# Changes to a minibinder against a Thermanaerovibrio TetR regulator

The target was a TetR-family transcriptional regulator from Thermanaerovibrio, and the binder was a helical miniprotein of 87 residues.

Target sequence: MSSDAKRAIVSSAREIFARRGYDGASVDAIVKSAGVSKGAFYWHFQSKFDLFRRVMEDEVERIVSHFGETPESGLDVVDVIHADGEGLIRRLFQDGCSLPLWFELVLSAHRGVQGMVDLAEALRMRVKEDMRDRLSRARLDLADRGLEDLLCVFFDGIMFNVGIWLDLDSALGLWRRGCGALVGGADRG

Starting binder sequence: SSEEVREVALDLAGVAQAVDNAIADGIKFEADLREAERHLLEGMRELQEMLRATTDPEERRIIEAALRQGRRTLRRQFPRAYRLLRQ

Modelled complex:
């Protein structure tokens, strides 16, 4: 079994999970769409859940690779957070699979699908750790204020609304205004 | 053909191994196990049909080895399915 088969399975699964949800996807549909055998699937993945975990880990890598960009010199914490969030909102919105996948993870976790709560926790922790590393490299500190969780919740709210109750431009404007309020609004001279 | 027999036998071995690995690792999702059970049964039925059709001793050996592996996994992990297959 080749790495080409593994990549084909993951790519097909990403689209099928995004379109049909976790419960609506089957190993049969995924292998058929990928043009591979059931045996090829099982050589690489123990189960549908194992494959979904890989798809979601790749989604985290899309987010954390965005954090890997060099911080711009001379920016304060608000500018860094605003720019990072804006880039992510655009990227996740433009990719037709990303939002459905993240919402499927969250919905499945709330519905008690086995393993989904633990997976959601692990993935959120990974994103938070990489965000902290980026801000630390820029010499910014969020830990003392609980600001990290507040920004995550606010960002999640933006992503929940974009494309449904907010158009992209409105979502980006709200992110900018809210970042300023959450990070810098308390310190008025 | 001999190429087709080898491919189906490898598929069955892969399914059996994945089931055994998942259980050894403590990963037991009911829906995932039922899907794997169905795939294992399908592969075994296909190999039994190939076994009836083949005149090649090498193909027979490959098929019988794969079926033994599949039966072991069924007996241990899916005993209801094992009983049905033994008819």
């Amino acid at each position: 079994m080749s790495s080409d088969a593994k990549r084909a399975i993951v790519s097909s699964a990403r689209e099928i999970f995004a379109r049909r949800g976790y419960d609506g996807a089957s190993v049969d549909a995924i292998v058929k769409s990928a043009g591979v055998s059931k045996g090829a699937f099982y050589w690489h993945f123990q189960s549908k859940f194992d494959l979904f975990r890989r798809v979601m880990e790749d989604e985290v890598e899309r987010i954390v690779s965005h954090f890997g960009e060099t911080p711009e010199s001379g920016l304060d914490v608000v500018d860094v957070i605003h720019a990072d969030g804006e880039g992510l909102i655009r990227r996740l919105f433009q990719d037709g699979c990303s939002l459905p996948l993240w919402f499927e993870l969250v919905l499945s976790a709330h519905r008690g699908v086995q393993g989904m709560v633990d997976l959601a926790e692990a993935l959120r922790m990974r994103v938070k750790e990489d965000m902290r590393d980026r801000l630390s490299r820029a010499r910014l500190d969020l830990a003392d204020r609980g600001l990290e969780d507040l920004l995550c919740v606010f960002f999640d709210g933006i992503m929940f609304n974009v494309g449904i109750w907010l158009d992209l431009d409105s979502a980006l404007g709200l992110w900018r205004r809210g970042c300023g309020a959450l990070v810098g609004g308390a310190d008025r001279g | 053909s001999s190429e087709e027999v080898r491919e189906v036998a490898l598929d069955l071995a892969g399914v059996a191994q994945a089931v055994d690995n998942a259980i050894a690792d403590g990963i037991k999702f009911e829906a995932d196990l039922r899907e794997a059970e169905r795939h294992l049964l399908e592969g075994m039925r296909e190999l039994q049909e190939m076994l009836r059709a083949t005149t090649d001793p090498e193909e027979r050996r490959i098929i019988e080895a794969a079926l033994r592996q599949g039966r072991r996994t069924l007996r241990r992990q899916f005993p209801r399915a094992y009983r049905l297959l033994r008819q």

The modelled site on the target mixed aromatic and polar side chains. Helices supplied Tyr22, Val27, Asp28, Lys38, Gly39, Tyr42, Trp43, Lys48 and Phe49, while loops supplied Ser26, Phe45, Gln46, Ser47 and Val113.

All structures and outcomes here were computed, and none was confirmed by experiment. Each variant was made from the template, meaning the best design up to that point, and was compared with it.

## D11H

The D11H change seemed to hurt predicted binding. It replaced a short acid in binder helix 1 with a larger, mostly neutral ring. Neither the starting design nor the variant could be placed reliably on the target, so contacts offered no explanation. The starting design stayed as the template.

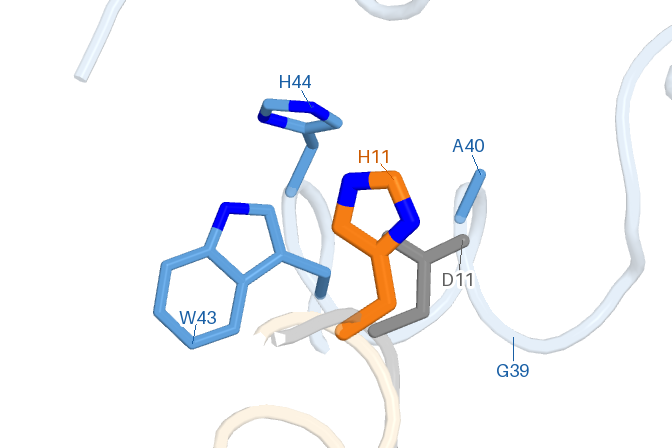
D11H, with the old binder laid onto the new pose, the old side chain in gray, the new one in orange, and target Gly39, Ala40, Trp43 and His44 in blue. Dashes in these pictures mark polar contacts in a single prediction; the text counts only contacts that most of the models share.

## A18I

Variant A18I, assessed against the target, showed a loss in predicted affinity. Isoleucine put a bulkier, β-branched side chain into binder helix 1, where alanine generally suits the backbone better. The binding mode was uncertain before and after, so the loss could not be traced to a contact. Ala18 was kept.

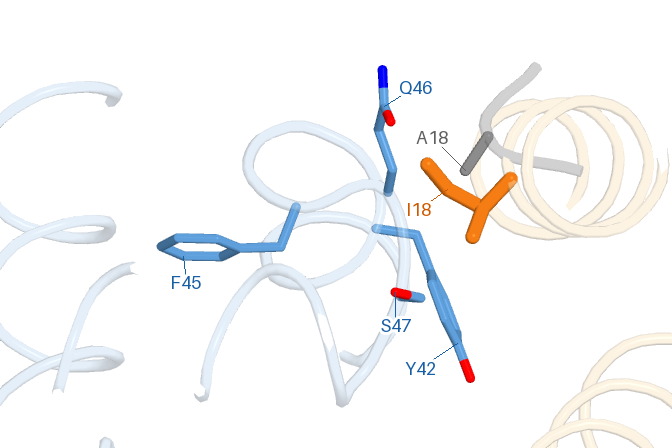
A18I, shown with target Tyr42, Phe45, Gln46 and Ser47.

## F29T+H39N

For F29T+H39N, the computed call was worse. The binder gave up an aromatic ring at loop position 29 and an imidazole at position 39 in helix 2, each for a smaller polar group. With no dependable model of either complex, and two changes made together, the cause remained open. Neither change was kept.

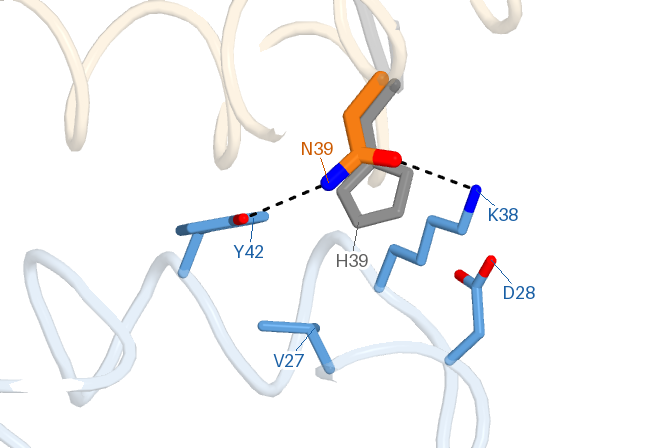
The H39N change, shown with target Val27, Asp28, Lys38 and Tyr42.

## H39F

With H39F engineered into the binder, the target was predicted to find it a looser partner. Phenylalanine preserved a flat ring in helix 2 but lacked the nitrogens that let histidine form hydrogen bonds. The binder's placement was still unresolved, so no specific bond could be blamed. The template stood.

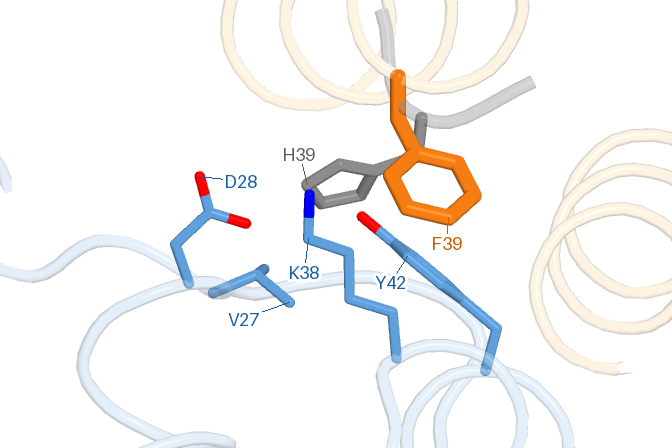
H39F, with target Val27, Asp28, Lys38 and Tyr42 drawn.

## R38A

When R38A was introduced, the predicted verdict for binding was impairment. The change cut a long, positively charged side chain on binder helix 2 down to a methyl group. Arginine can pair with acidic residues, but neither complex was modelled well enough to identify a partner. Arg38 was retained.

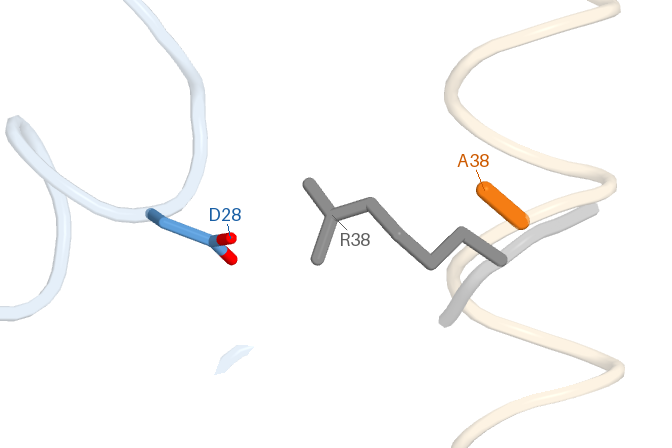
R38A, shown with target Asp28.

## T54S

The binder was altered by T54S, and its predicted grip on the target was thereby tightened. The complex could now be modelled with confidence, yet Ser54, in a binder loop, made no consistent contact with the target. Removing threonine's methyl group may have changed the loop's conformational preferences, but direct contacts did not explain the gain. This variant became the template.

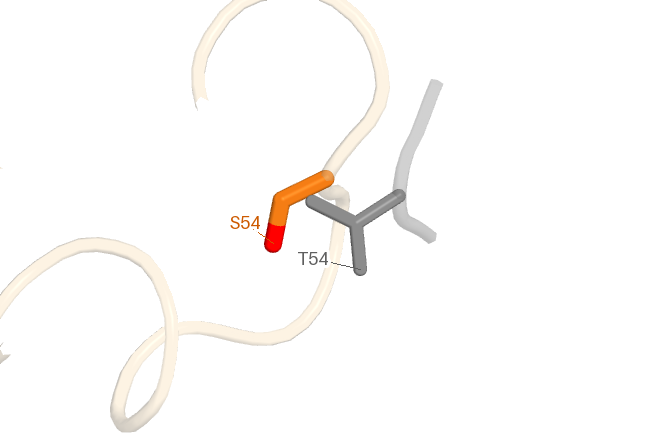
T54S, with no target residue near enough to be drawn.

## A22G

The A22G change seemed to hurt in the prediction. Ala22, in binder helix 1, had grazed target Gln46 and Ser47, whereas glycine grazed only Gln46. A hydrogen bond from binder Asp25 to target Gln46 also disappeared. Glycine offers less surface and makes a helix more flexible, and either effect could have contributed. The change was dropped.

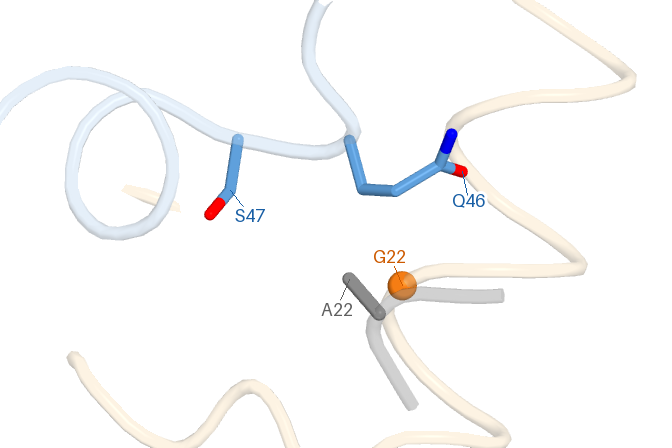
A22G, shown with target Gln46 and Ser47.

## G14A

Variant G14A, evaluated against the target, gave a large gain in predicted affinity. Gly14, in binder helix 1, had only brushed target Tyr42, but alanine settled against both Tyr42 and Trp43. The added methyl group probably filled a small space beside these aromatic rings while also steadying the helix.

The hydrogen bond between binder Asp25 and target Gln46 was lost here too, so an improvement evidently did not require it. G14A joined T54S in the template.

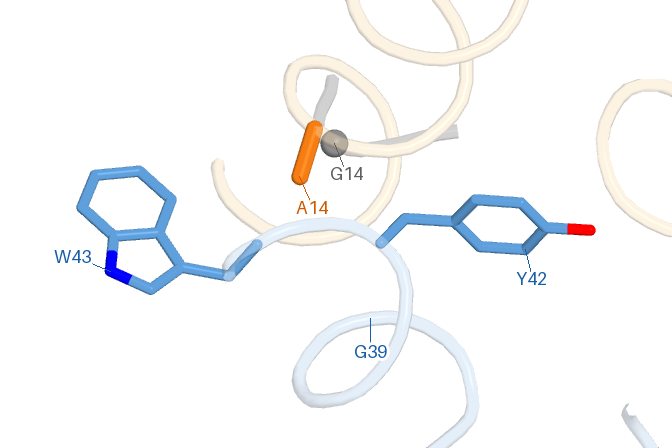
G14A, shown with target Gly39, Tyr42 and Trp43.

## D11N

For D11N, the computed call was no real difference. In binder helix 1, aspartate and asparagine each rested against target Gly39. The two are close in size and shape, which suggested that the negative charge mattered little. The earlier loss with histidine might have reflected its bulk, although that comparison had no reliable structure behind it. The template kept Asp11.

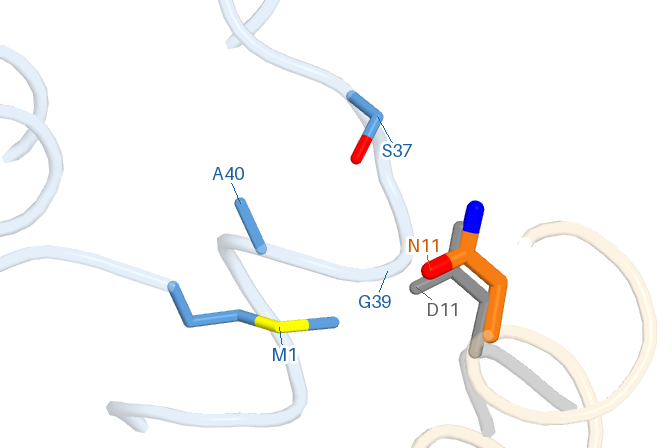
D11N, shown with target Met1, Ser37, Gly39 and Ala40.

## Q17R+G43F

With Q17R+G43F built into the binder, the target was expected to find it a tighter partner. Neither original residue had made a lasting contact. Afterwards, Arg17 in binder helix 1 lightly touched target Trp43, and Phe43 in binder helix 2 lay against target Lys38.

Lysine has a long hydrocarbon stem that can support an aromatic ring, making Phe43 a plausible source of the gain. Replacing a helical glycine may also have helped. This variant could not separate the two changes, and both entered the template.

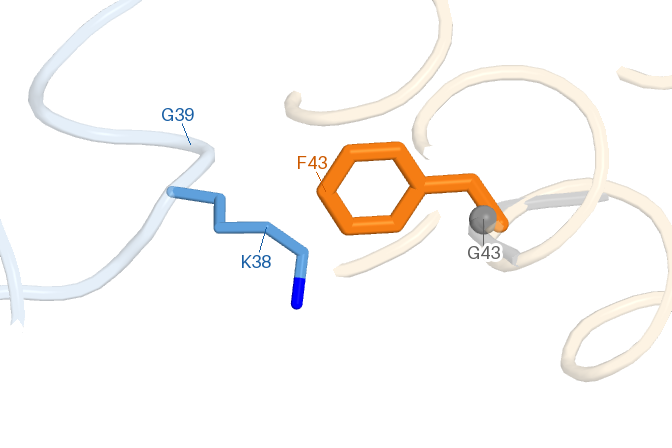
The G43F change, shown with target Lys38 and Gly39.

## V19L+R52D

When V19L+R52D was introduced, the modelled verdict was impaired binding. Position 19 in binder helix 1 made only glancing contact with target Gln46, whether valine or leucine. Position 52 in helix 2 had no persistent partner on the target in either form. The contacts thus left the loss unexplained, though the charge reversal could have disturbed the binder itself. Neither change was carried forward.

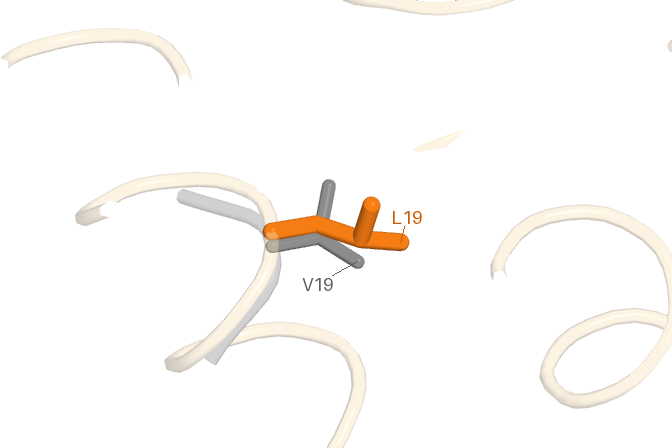
The V19L change, with no target residue close enough to show.

## A18S+H39F

The binder was altered by A18S+H39F, and its computed grip was greatly loosened. Ala18 in helix 1 had nestled against target Tyr42 and Gln46. Serine kept the Tyr42 contact and formed a hydrogen bond to the Gln46 backbone.

His39 in binder helix 2 had sat among target Val27, Asp28, Lys38 and Tyr42, hydrogen bonding to Asp28 and Tyr42. Phenylalanine kept the same neighbours but could not make those bonds. The salt bridge from binder Arg38 to target Asp28 also vanished, as did a close approach of like charges between binder Glu35 and that aspartate.

The likeliest reading was that ring packing could not replace the polar network around Asp28. H39F alone had also hurt on the starting design, but Ser18 may have shared the blame here. The template was unchanged.

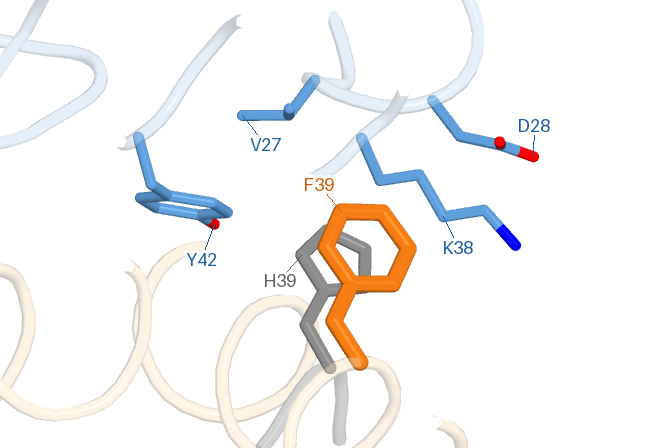
The H39F change of this pair, with target Val27, Asp28, Lys38 and Tyr42.

## R76E

The R76E change seemed to do essentially nothing to predicted binding. Position 76 lay in binder helix 3, and neither arginine nor glutamate engaged the target consistently. That probably explained why a full charge reversal was tolerated. The template retained Arg76.

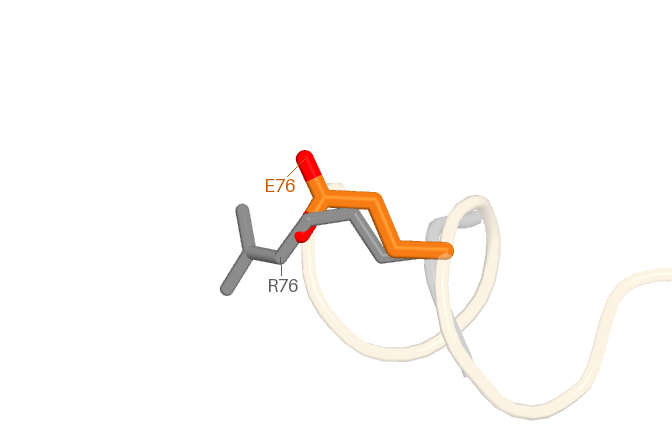
R76E, with no target residue within drawing range.

## A14K+E35R

Variant A14K+E35R, assessed against the target, showed a large loss in predicted affinity. In the template, Ala14 of helix 1 fitted against target Tyr42 and Trp43. Glu35 of helix 2 lay along target Ser26 and Val27 and hydrogen bonded to the backbone of Val27 and Asp28, despite the nearby negative charge of Asp28.

The variant could no longer be placed reliably. Lysine may have been too long for alanine's space, and arginine, though opposite in charge to Asp28, could not accept hydrogen bonds from backbone amides as glutamate can. Either change might have been responsible, and both were discarded.

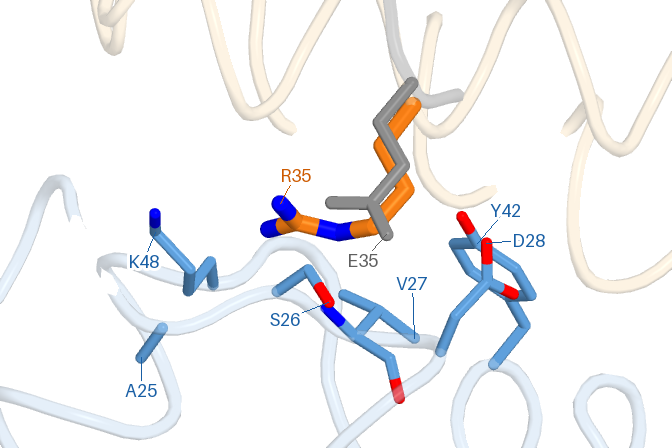
The E35R change, with the variant laid onto the earlier design's pose and target Ala25, Ser26, Val27, Asp28, Tyr42 and Lys48 drawn.

## F43N

For F43N, the computed call was far worse. Phe43 in binder helix 2 had leaned on target Lys38, whereas the smaller, polar asparagine held no stable contact. Because binder Arg17 was still present, this single change showed that position 43 mattered in its own right. It supported the inference that the ring had contributed to the earlier paired gain, while leaving the value of Arg17 unknown. Phe43 stayed.

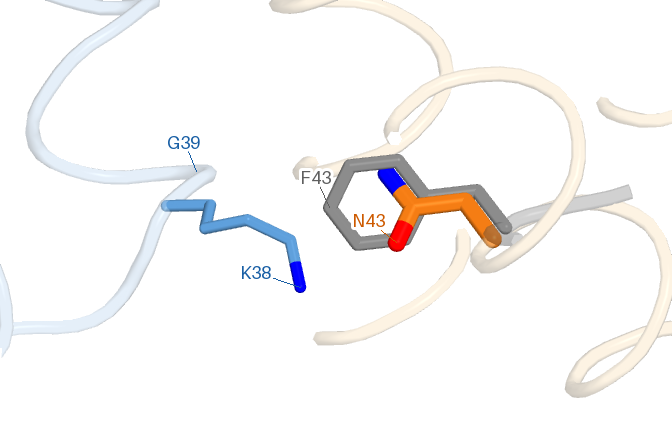
F43N, shown with target Lys38 and Gly39.

## A14G+F29N

With A14G+F29N engineered in, the binder was predicted to be a looser partner for the target. Returning to glycine in helix 1 reduced the packing against target Tyr42 and Trp43 to a faint touch on Tyr42. Binder loop residue Phe29 had been tucked against target Tyr22, Phe49 and Val113, and asparagine exchanged those contacts for a hydrogen bond to target Asp23.

The binder also shifted. Its Asn21 gained a hydrogen bond to target Gln46, while its Ala18 stopped packing against Gln46 and its Asp32 lost a hydrogen bond to target Tyr22. The new polar contacts apparently did not repay what was lost. Since undoing G14A was itself expected to hurt, the separate cost of F29N remained unknown. Neither change was kept.

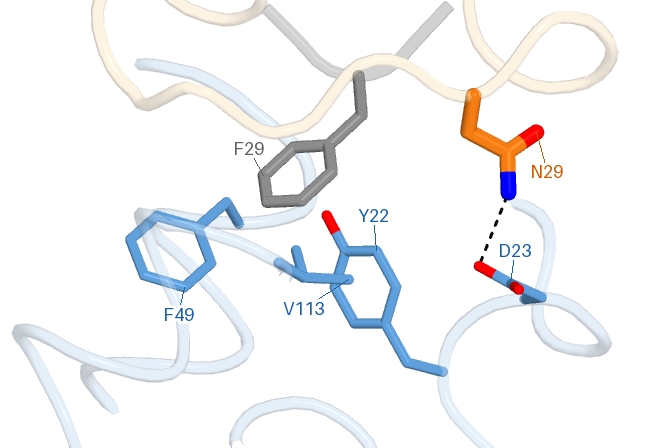
The F29N change, shown with target Tyr22, Asp23, Phe49 and Val113.

## The final design

The best design carried G14A+Q17R+G43F+T54S. Its predicted binding was far better than that of the starting design, and its interface was modelled with confidence.

Final binder sequence: SSEEVREVALDLAAVARAVDNAIADGIKFEADLREAERHLLEFMRELQEMLRASTDPEERRIIEAALRQGRRTLRRQFPRAYRLLRQ

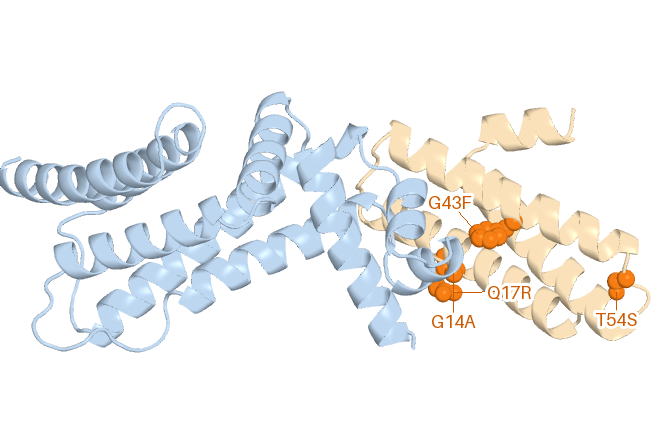
The whole final complex, with the target in pale blue, the binder in pale orange and the side chains that differ from the start as orange spheres.

## What the predictions favored

Along binder helix 1, the predictions favored compact nonpolar packing against target Tyr42 and Trp43. Alanine at position 14 was the clearest case, doing far better than glycine. Binder Leu10, Val15 and Ala18 extended this surface, while Asn21 and Ala22 met target Gln46. Position 11, against target Gly39, accepted either aspartate or asparagine.

Along helix 2, they favored phenylalanine at position 43 against target Lys38, which also formed a salt bridge with binder Glu42. Around target Asp28, the preferred arrangement was a hydrogen-bonding histidine at binder position 39, arginine at 38 and a backbone-binding glutamate at 35. Binder Asp32 engaged target Tyr22 and Lys48, and the nonpolar loop residues Ile27 and Phe29 covered target Phe49. Several of these roles rested only on modelled contacts or paired changes. Serine was favored at binder position 54 for reasons the contacts did not reveal.

The predictions argued against glycine at binder positions 14 and 22, histidine at 11, isoleucine at 18, alanine at 38, phenylalanine at 39 and asparagine at 43. Paired changes also cautioned against long basic side chains at 14 and 35 and small polar ones at 29. Overall, they favored preserving close nonpolar packing together with the polar network around target Asp28.